Reading the interface of a minibinder against a STAS domain protein

The starting design is a helical minibinder of 94 residues that lays its first and fourth helices against the target, a STAS domain-containing protein from Planctomycetales.

Target sequence: MADYKRFNVDVTEGVTVIRPVDKELSDLVLQDELHEELMRFLVDEKPQKLVINFGTVEYCTTGIINSLLSVKKRVIAADGRFKMCCLTQHVHDAFRALNLEGTVFEVFPTEADAFASFG

Starting binder: SEEEEDEEFLRIRIRLAKRLIRYYRSIIRENPEAAEILDEFLRENGLDDLSDEEFDEYFEGDDREQRIFLRKAEVVLQKIEEILFRAFRRRERR

Modelled complex:
């Protein structure tokens, strides 16, 4: 059973994949809960290879992007690597406009692409 | 409540907040409620007459001033995002 309300976790061959479950991350309560659960996951599990699959998320906010920055900071501080994949069109357009893709976050079209990038 | 100790991380968040303000400014022109909130924020902080380049470079105060700016900016961004989400839901209608 998953220990988290806001995302599912899978671990395969040393790669941890987090998949948020909410389609629209616009509610401040949902944003705060996602942030808290992500931080708790990182403290508890300390993943060395982390992928966040954003494929269900069709709307996100400043708060969610700040949470992703916090994830990156903590994973890198623990000598891990953090990647994202499967951005939906609206989210992807925002990431491009904000100059986040490639400069701040490594973003891949699919989980398979993200997995291959660790090799 | 956003009192992170790491100065480098604070500067990254400030840069993101500035990019978000510019991004929303470019897309909210047809939403008068959101535009008014953003314009008031810019005016209250002396930023309403800056070009995009001037805005990107303007606020380089010390860490205390940056934290104050960041808190204010994030409140404004949250208000704007709530308004934009209502517009997004209307278009999607599931």
């Amino acid at each position: 059973m998953a220990d988290y309300k806001r995302f599912n976790v899978d671990v395969t061959e040393g790669v941890t994949v987090i998949r948020p479950v909410d389609k629209e991350l616009s509610d401040l309560v949902l944003q705060d809960e996602l942030h808290e659960e992500l931080m708790r996951f990182l403290v508890d599990e300390k993943p060395q290879k982390l992928v966040i699959n954003f494929g269900t998320v069709e709307y996100c906010t400043t708060g969610i992007i700040n949470s992703l920055l916090s994830v990156k900071k903590r994973v890198i501080a623990a000598d891990g690597r953090f990647k994202m994949c499967c951005l939906t069109q609206h989210v992807h357009d925002a990431f491009r406009a904000l100059n986040l893709e490639g400069t701040v976050f490594e973003v891949f079209p699919t989980e398979a692409d993200a997995f291959a990038s660790f090799g | 409540s956003e009192e992170e100790e790491d100065e480098e991380f604070l500067r990254i968040r400030i840069r993101l907040a500035k990019r978000l303000i510019r991004y929303y400014r470019s897309i909210i022109r047809e939403n008068p409620e959101a535009a008014e909130i953003l314009d008031e924020f810019l005016r209250e902080n002396g930023l309403d007459d800056l070009s995009d380049e001037e805005f990107d470079e303007y606020f380089e105060g010390d860490d205390r001033e940056q934290r104050i700016f960041l808190r204010k900016a994030e409140v404004v961004l949250q208000k704007i995002e709530e308004i934009l989400f209502r517009a997004f839901r209307r278009r999607e209608r599931r």

On binder helix 1, D6 forms a salt bridge with target K73, while F9, I12, L16 and L20 cover a largely nonpolar stretch that includes target L69, I65, T62 and L98. Binder R19 and Y23 also reach target L98. On helix 4, binder E74 and E81 hydrogen bond to target N66 and T62 respectively, Q78 rests against target L28, and F85 and F88 meet the loop residue Y59 of the target.

Nothing here was tested at the bench: all structures and effects on binding are model predictions. Each mutant is built on and compared with the baseline, the best design so far. Mutations always refer to the binder.

The first mutant, E5L, is predicted to boost binding. The glutamate, near the start of helix 1, makes no lasting contact, whereas leucine settles against target K73, I76 and A77. It plausibly extends the hydrophobic interface, since even lysine offers a nonpolar stem. Binder F9, I12 and L16 also gain contacts, though F88 loses target H90. This mutant becomes the baseline.

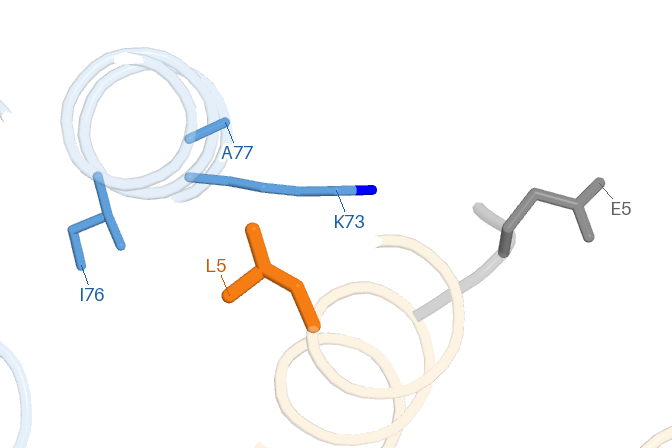
E5L beside target K73, I76 and A77, with the old binder laid onto the new pose, the old side chain gray, the new one orange and target residues blue. In every panel, a dashed line is a polar contact in that particular model; a bond that most other predictions lack is treated as absent in the text.

F9L, one turn along the helix, is predicted to be deleterious. The phenylalanine ring spans target L69, K72 and K73, but leucine keeps only K73, and binder L5, I12 and L16 each lose a contact. New contacts at binder R13 and F88 evidently do not compensate. Being hydrophobic seems insufficient here without the breadth of the ring, and F9 stays.

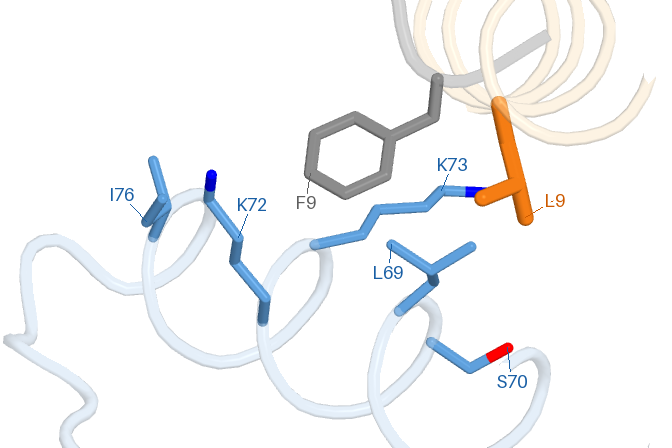
F9L with target L69, S70, K72, K73 and I76.

The double mutant L50V/F85Y is predicted to be neutral. Binder position 50 lies in a loop and has no stable contact with the target as either residue. On helix 4, tyrosine 85 keeps the ring against target S26 and Y59 and adds hydrogen bonds to E24 and S26. New hydrogen bonds need not pay, perhaps because the partners must give up bonds to water. The baseline is unchanged.

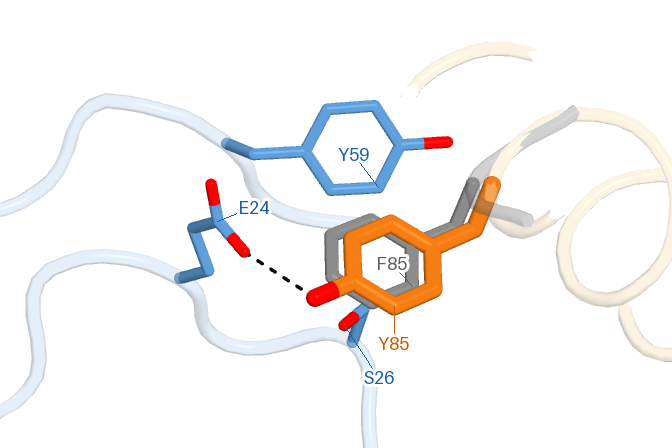
F85Y with target E24, S26 and Y59.

D6T/L16N is predicted to bind worse. Threonine 6 reduces the salt bridge with target K73 to a hydrogen bond. Leucine 16 nestles among target I65, L98 and L100, while the polar asparagine only grazes I65, L69 and L100. Either loss could matter, and this pair cannot separate them. Neither mutation is kept.

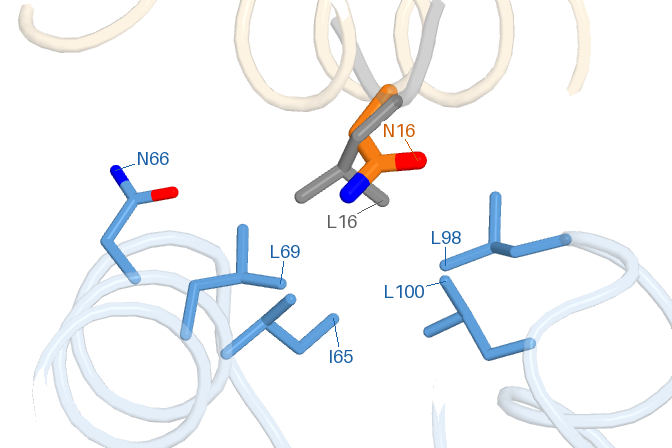
L16N with target I65, N66, L69, L98 and L100.

R13I/Q78K is predicted to diminish binding sharply. In the baseline, R13 on helix 1 brushes target N66 and L69, and Q78 on helix 4 leans on target L28. The mutant cannot be placed reliably on the target, so there are no new contacts to interpret and no way to apportion the damage. It is discarded.

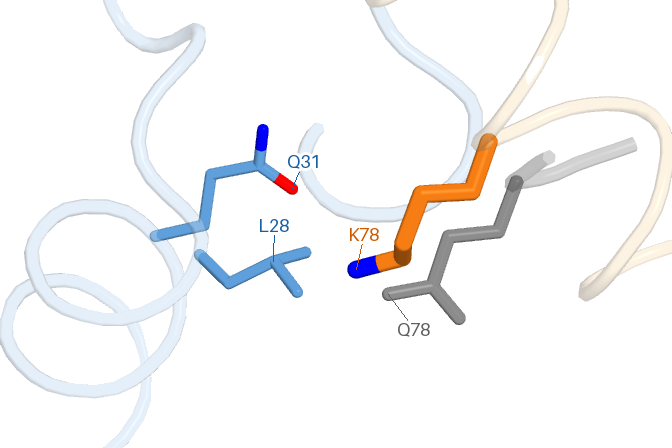
Q78K with target L28 and Q31.

Y23R is predicted to be beneficial. At this far end of helix 1, the tyrosine now makes only glancing contact with target A97, and arginine is similarly light on A97 and L98. A flexible, charged side chain may suit a partly exposed edge, but the contacts do not explain the gain. The baseline now carries E5L/Y23R.

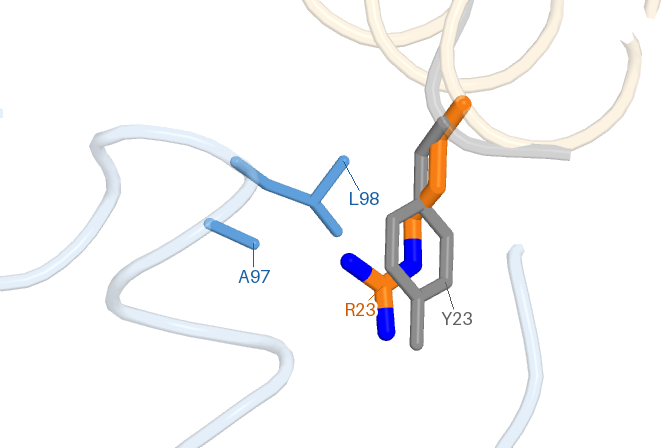
Y23R with target A97 and L98.

For R13M, the prediction is weaker binding. Arginine skims target N66 and L69, while methionine lies more firmly against N66, so closer contact is not automatically better. The lost charge may matter, although the contacts show no cause. R13 remains.

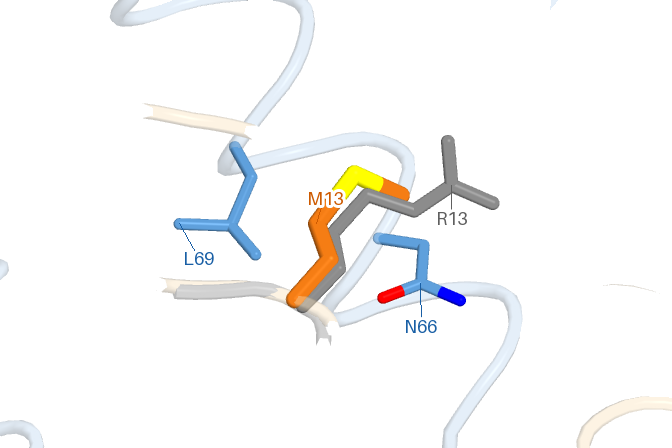
R13M with target N66 and L69.

Q78H is predicted to be harmless. Histidine rests against target L28 just as glutamine does, suggesting that either polar side chain can cover this leucine. With nothing gained, the baseline keeps Q78.

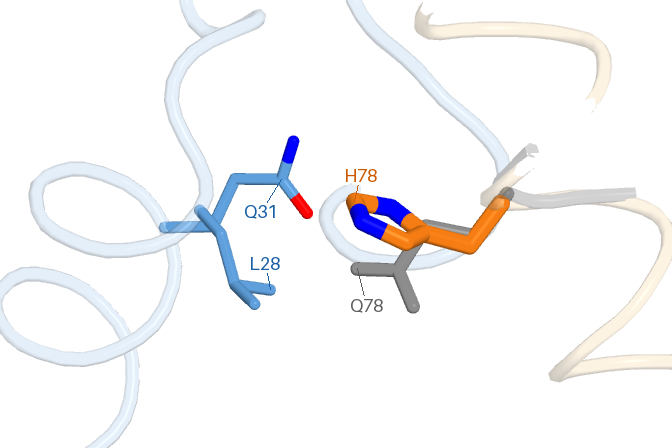
Q78H with target L28 and Q31.

F85Y on its own is predicted to leave binding about the same. Both rings lie against target E24, S26 and Y59, and the tyrosine adds a hydrogen bond to E24. This agrees with L50V/F85Y: the hydroxyl is accommodated without clear benefit, and the baseline stands.

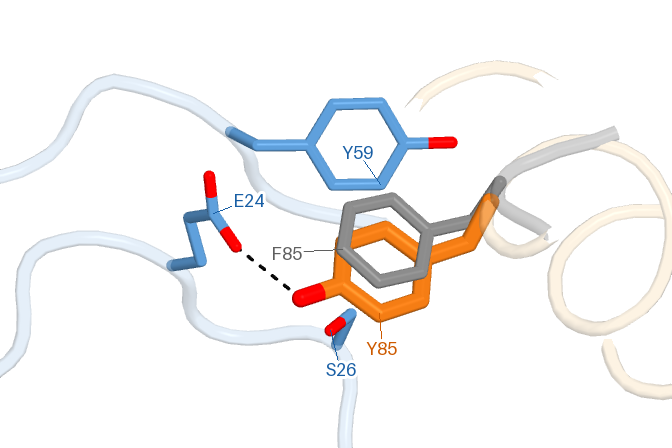
F85Y with target E24, S26 and Y59.

L16E is predicted to be severely harmful. The leucine's contacts with target I65, L98 and L100 give way to a complex with no trustworthy arrangement. The likely reason is that a carboxylate would have to shed its water to sit among hydrocarbon side chains that offer nothing in return. L16 is retained.

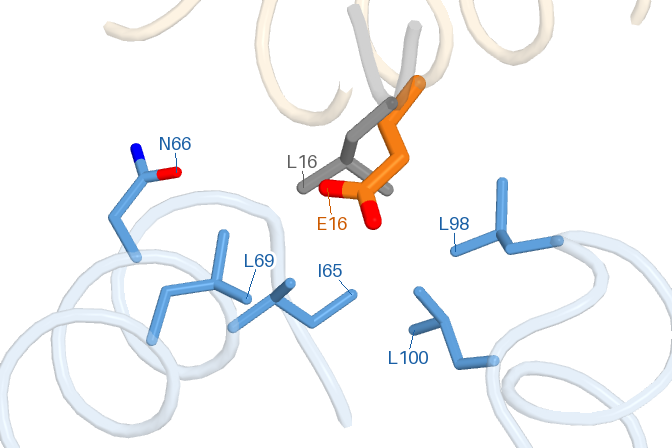
L16E with target I65, N66, L69, L98 and L100.

The combination L20A/F85Y is predicted to bind better. On helix 1, leucine 20 presses against target T62 and L98, which alanine only just reaches. Tyrosine 85 keeps the ring contacts and hydrogen bonds to target E24 and S26. Because F85Y alone is neutral on this same baseline, the comparison points to L20A, either by itself or in concert with the tyrosine. A smaller side chain may let the helix seat more comfortably, though the contacts do not establish this. Both mutations join the baseline.

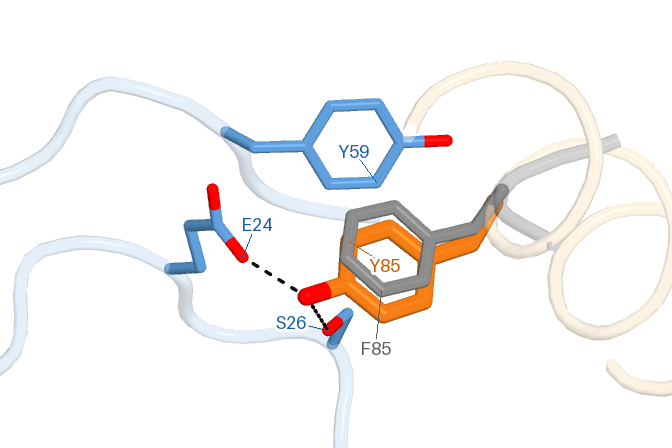
F85Y, from the L20A/F85Y mutant, with target E24, S26 and Y59.

R13K is predicted to have a neutral effect. Lysine, like arginine, makes faint contact with target N66 and L69. Set beside the methionine and isoleucine mutants, this suggests a preference for a long, positively charged side chain, even without a salt bridge to the target. The baseline keeps arginine.

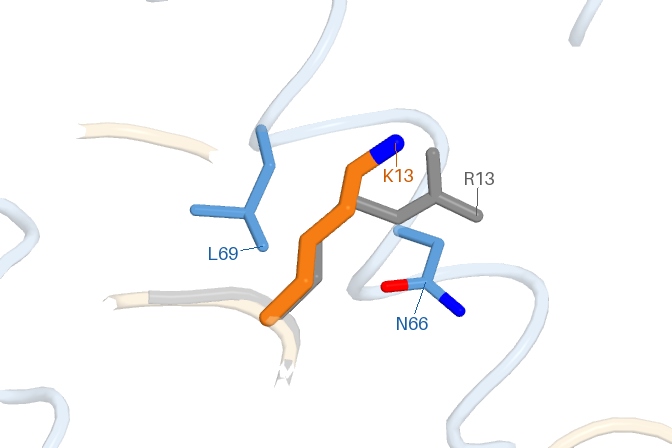
R13K with target N66 and L69.

D39E is predicted to make no real difference. This position is on helix 2, where neither acid engages the target, and the mutation preserves the charge. It is not carried forward.

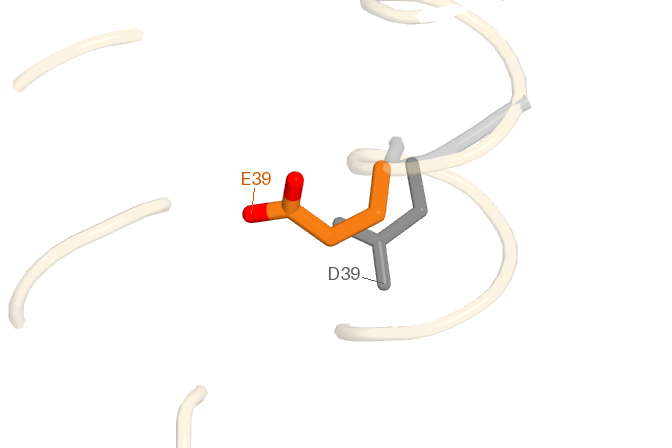
D39E, with no target residue close enough to be drawn.

L16N/R23M is predicted to bind far worse. Asparagine 16 again replaces snug hydrophobic contact with a loose touch, here on target I65, L69, L98 and L100. Methionine 23 lies against target L98, whereas the baseline arginine by now rests on A97, and binder R15 gains a hydrogen bond to the backbone of target N99. Given L16E, the polar residue at 16 is the natural suspect, but R23M may contribute. Both are dropped.

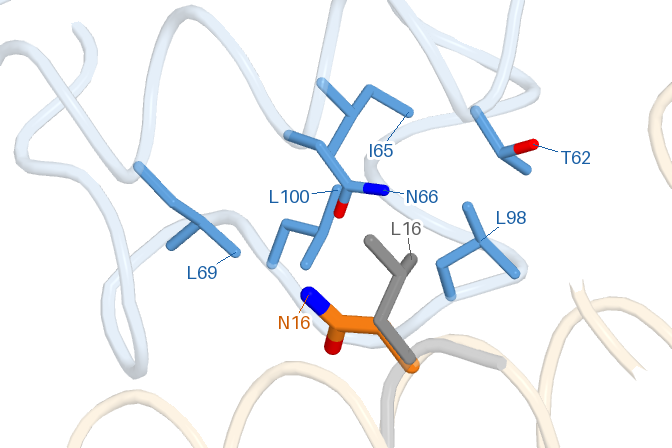
L16N with target T62, I65, N66, L69, L98 and L100.

With L16F, the predicted effect is neutral. Phenylalanine keeps the leucine's contacts with target I65, L98 and L100 and reaches T62 and N66 as well. Meanwhile binder F9 loses target L69, and binder E74 loses its hydrogen bond to target N66. The patch appears to accept a larger hydrophobe, with gains and losses cancelling. Leucine stays.

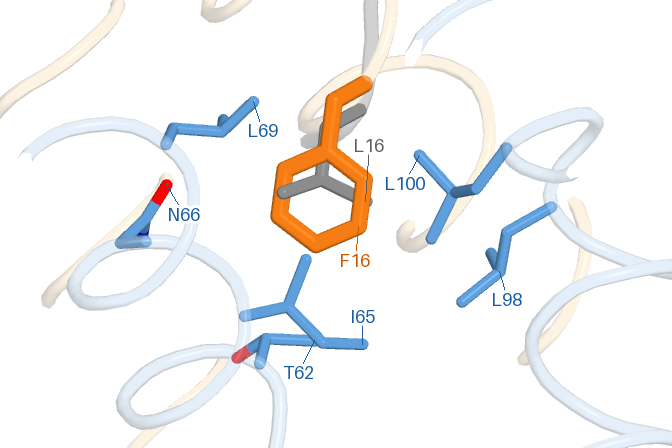
L16F with target T62, I65, N66, L69, L98 and L100.

R15Q/Y85H is predicted to be neither helpful nor harmful. Position 15, on helix 1, holds no persistent contact with the target before or after. Histidine 85 reproduces the tyrosine's ring contacts and its hydrogen bonds to target E24 and S26, and both it and binder E81 gain backbone hydrogen bonds to target Y59. The site seems open to different aromatic rings, and the baseline is unchanged.

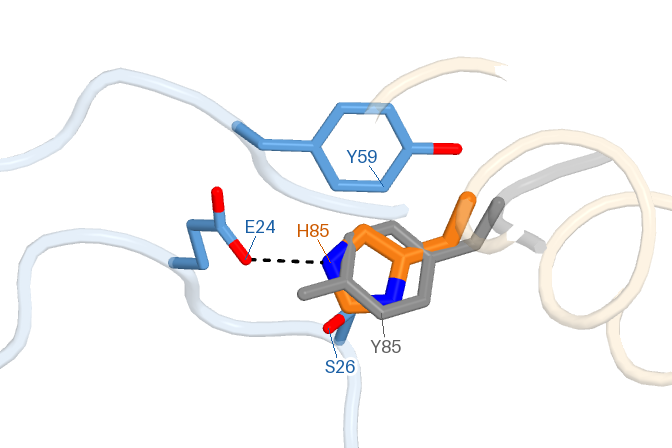
Y85H with target E24, S26 and Y59.

The best design overall is therefore E5L/L20A/Y23R/F85Y. It is predicted to bind far better than the starting design, and its interface is modelled with confidence.

Final binder: SEEELDEEFLRIRIRLAKRAIRRYRSIIRENPEAAEILDEFLRENGLDDLSDEEFDEYFEGDDREQRIFLRKAEVVLQKIEEILYRAFRRRERR

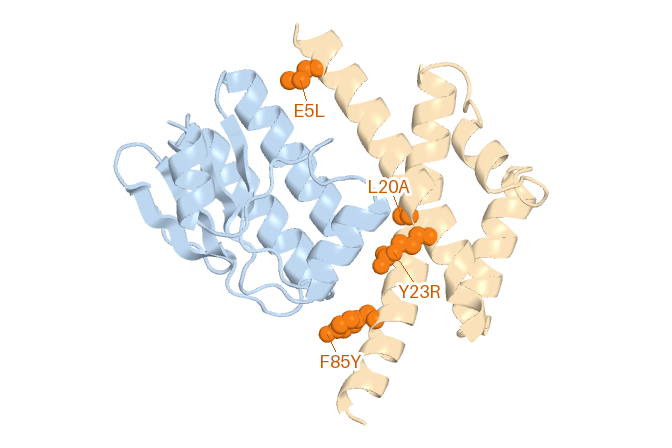
The whole final complex, with the target pale blue, the binder pale orange and the side chains that differ from the start as orange spheres.

Against this target, the predictions favor a hydrophobic stripe along binder helix 1: leucine at 5 for target K73, I76 and A77, a broad ring at 9 for target L69, K72 and K73, and leucine or phenylalanine at 16 for target I65, L98 and L100. Around the stripe they favor arginine or lysine at 13, arginine over tyrosine at 23, and alanine at 20, at least alongside tyrosine 85. On helix 4, glutamine or histidine serves at 78 against target L28, and phenylalanine, tyrosine or histidine fits at 85 against target E24, S26 and Y59.

Binder D6, E74 and E81 supply polar links to target K73, N66 and T62, and binder I12, R19, E82 and F88 add further contact, but none of these is tested in isolation. The predictions argue against a charged or polar residue at 16, against trading the ring at 9 for leucine, and against a hydrophobic replacement at 13. They also caution against judging a mutation by added contacts alone, since extra hydrogen bonds at 85 bring no clear predicted gain by themselves.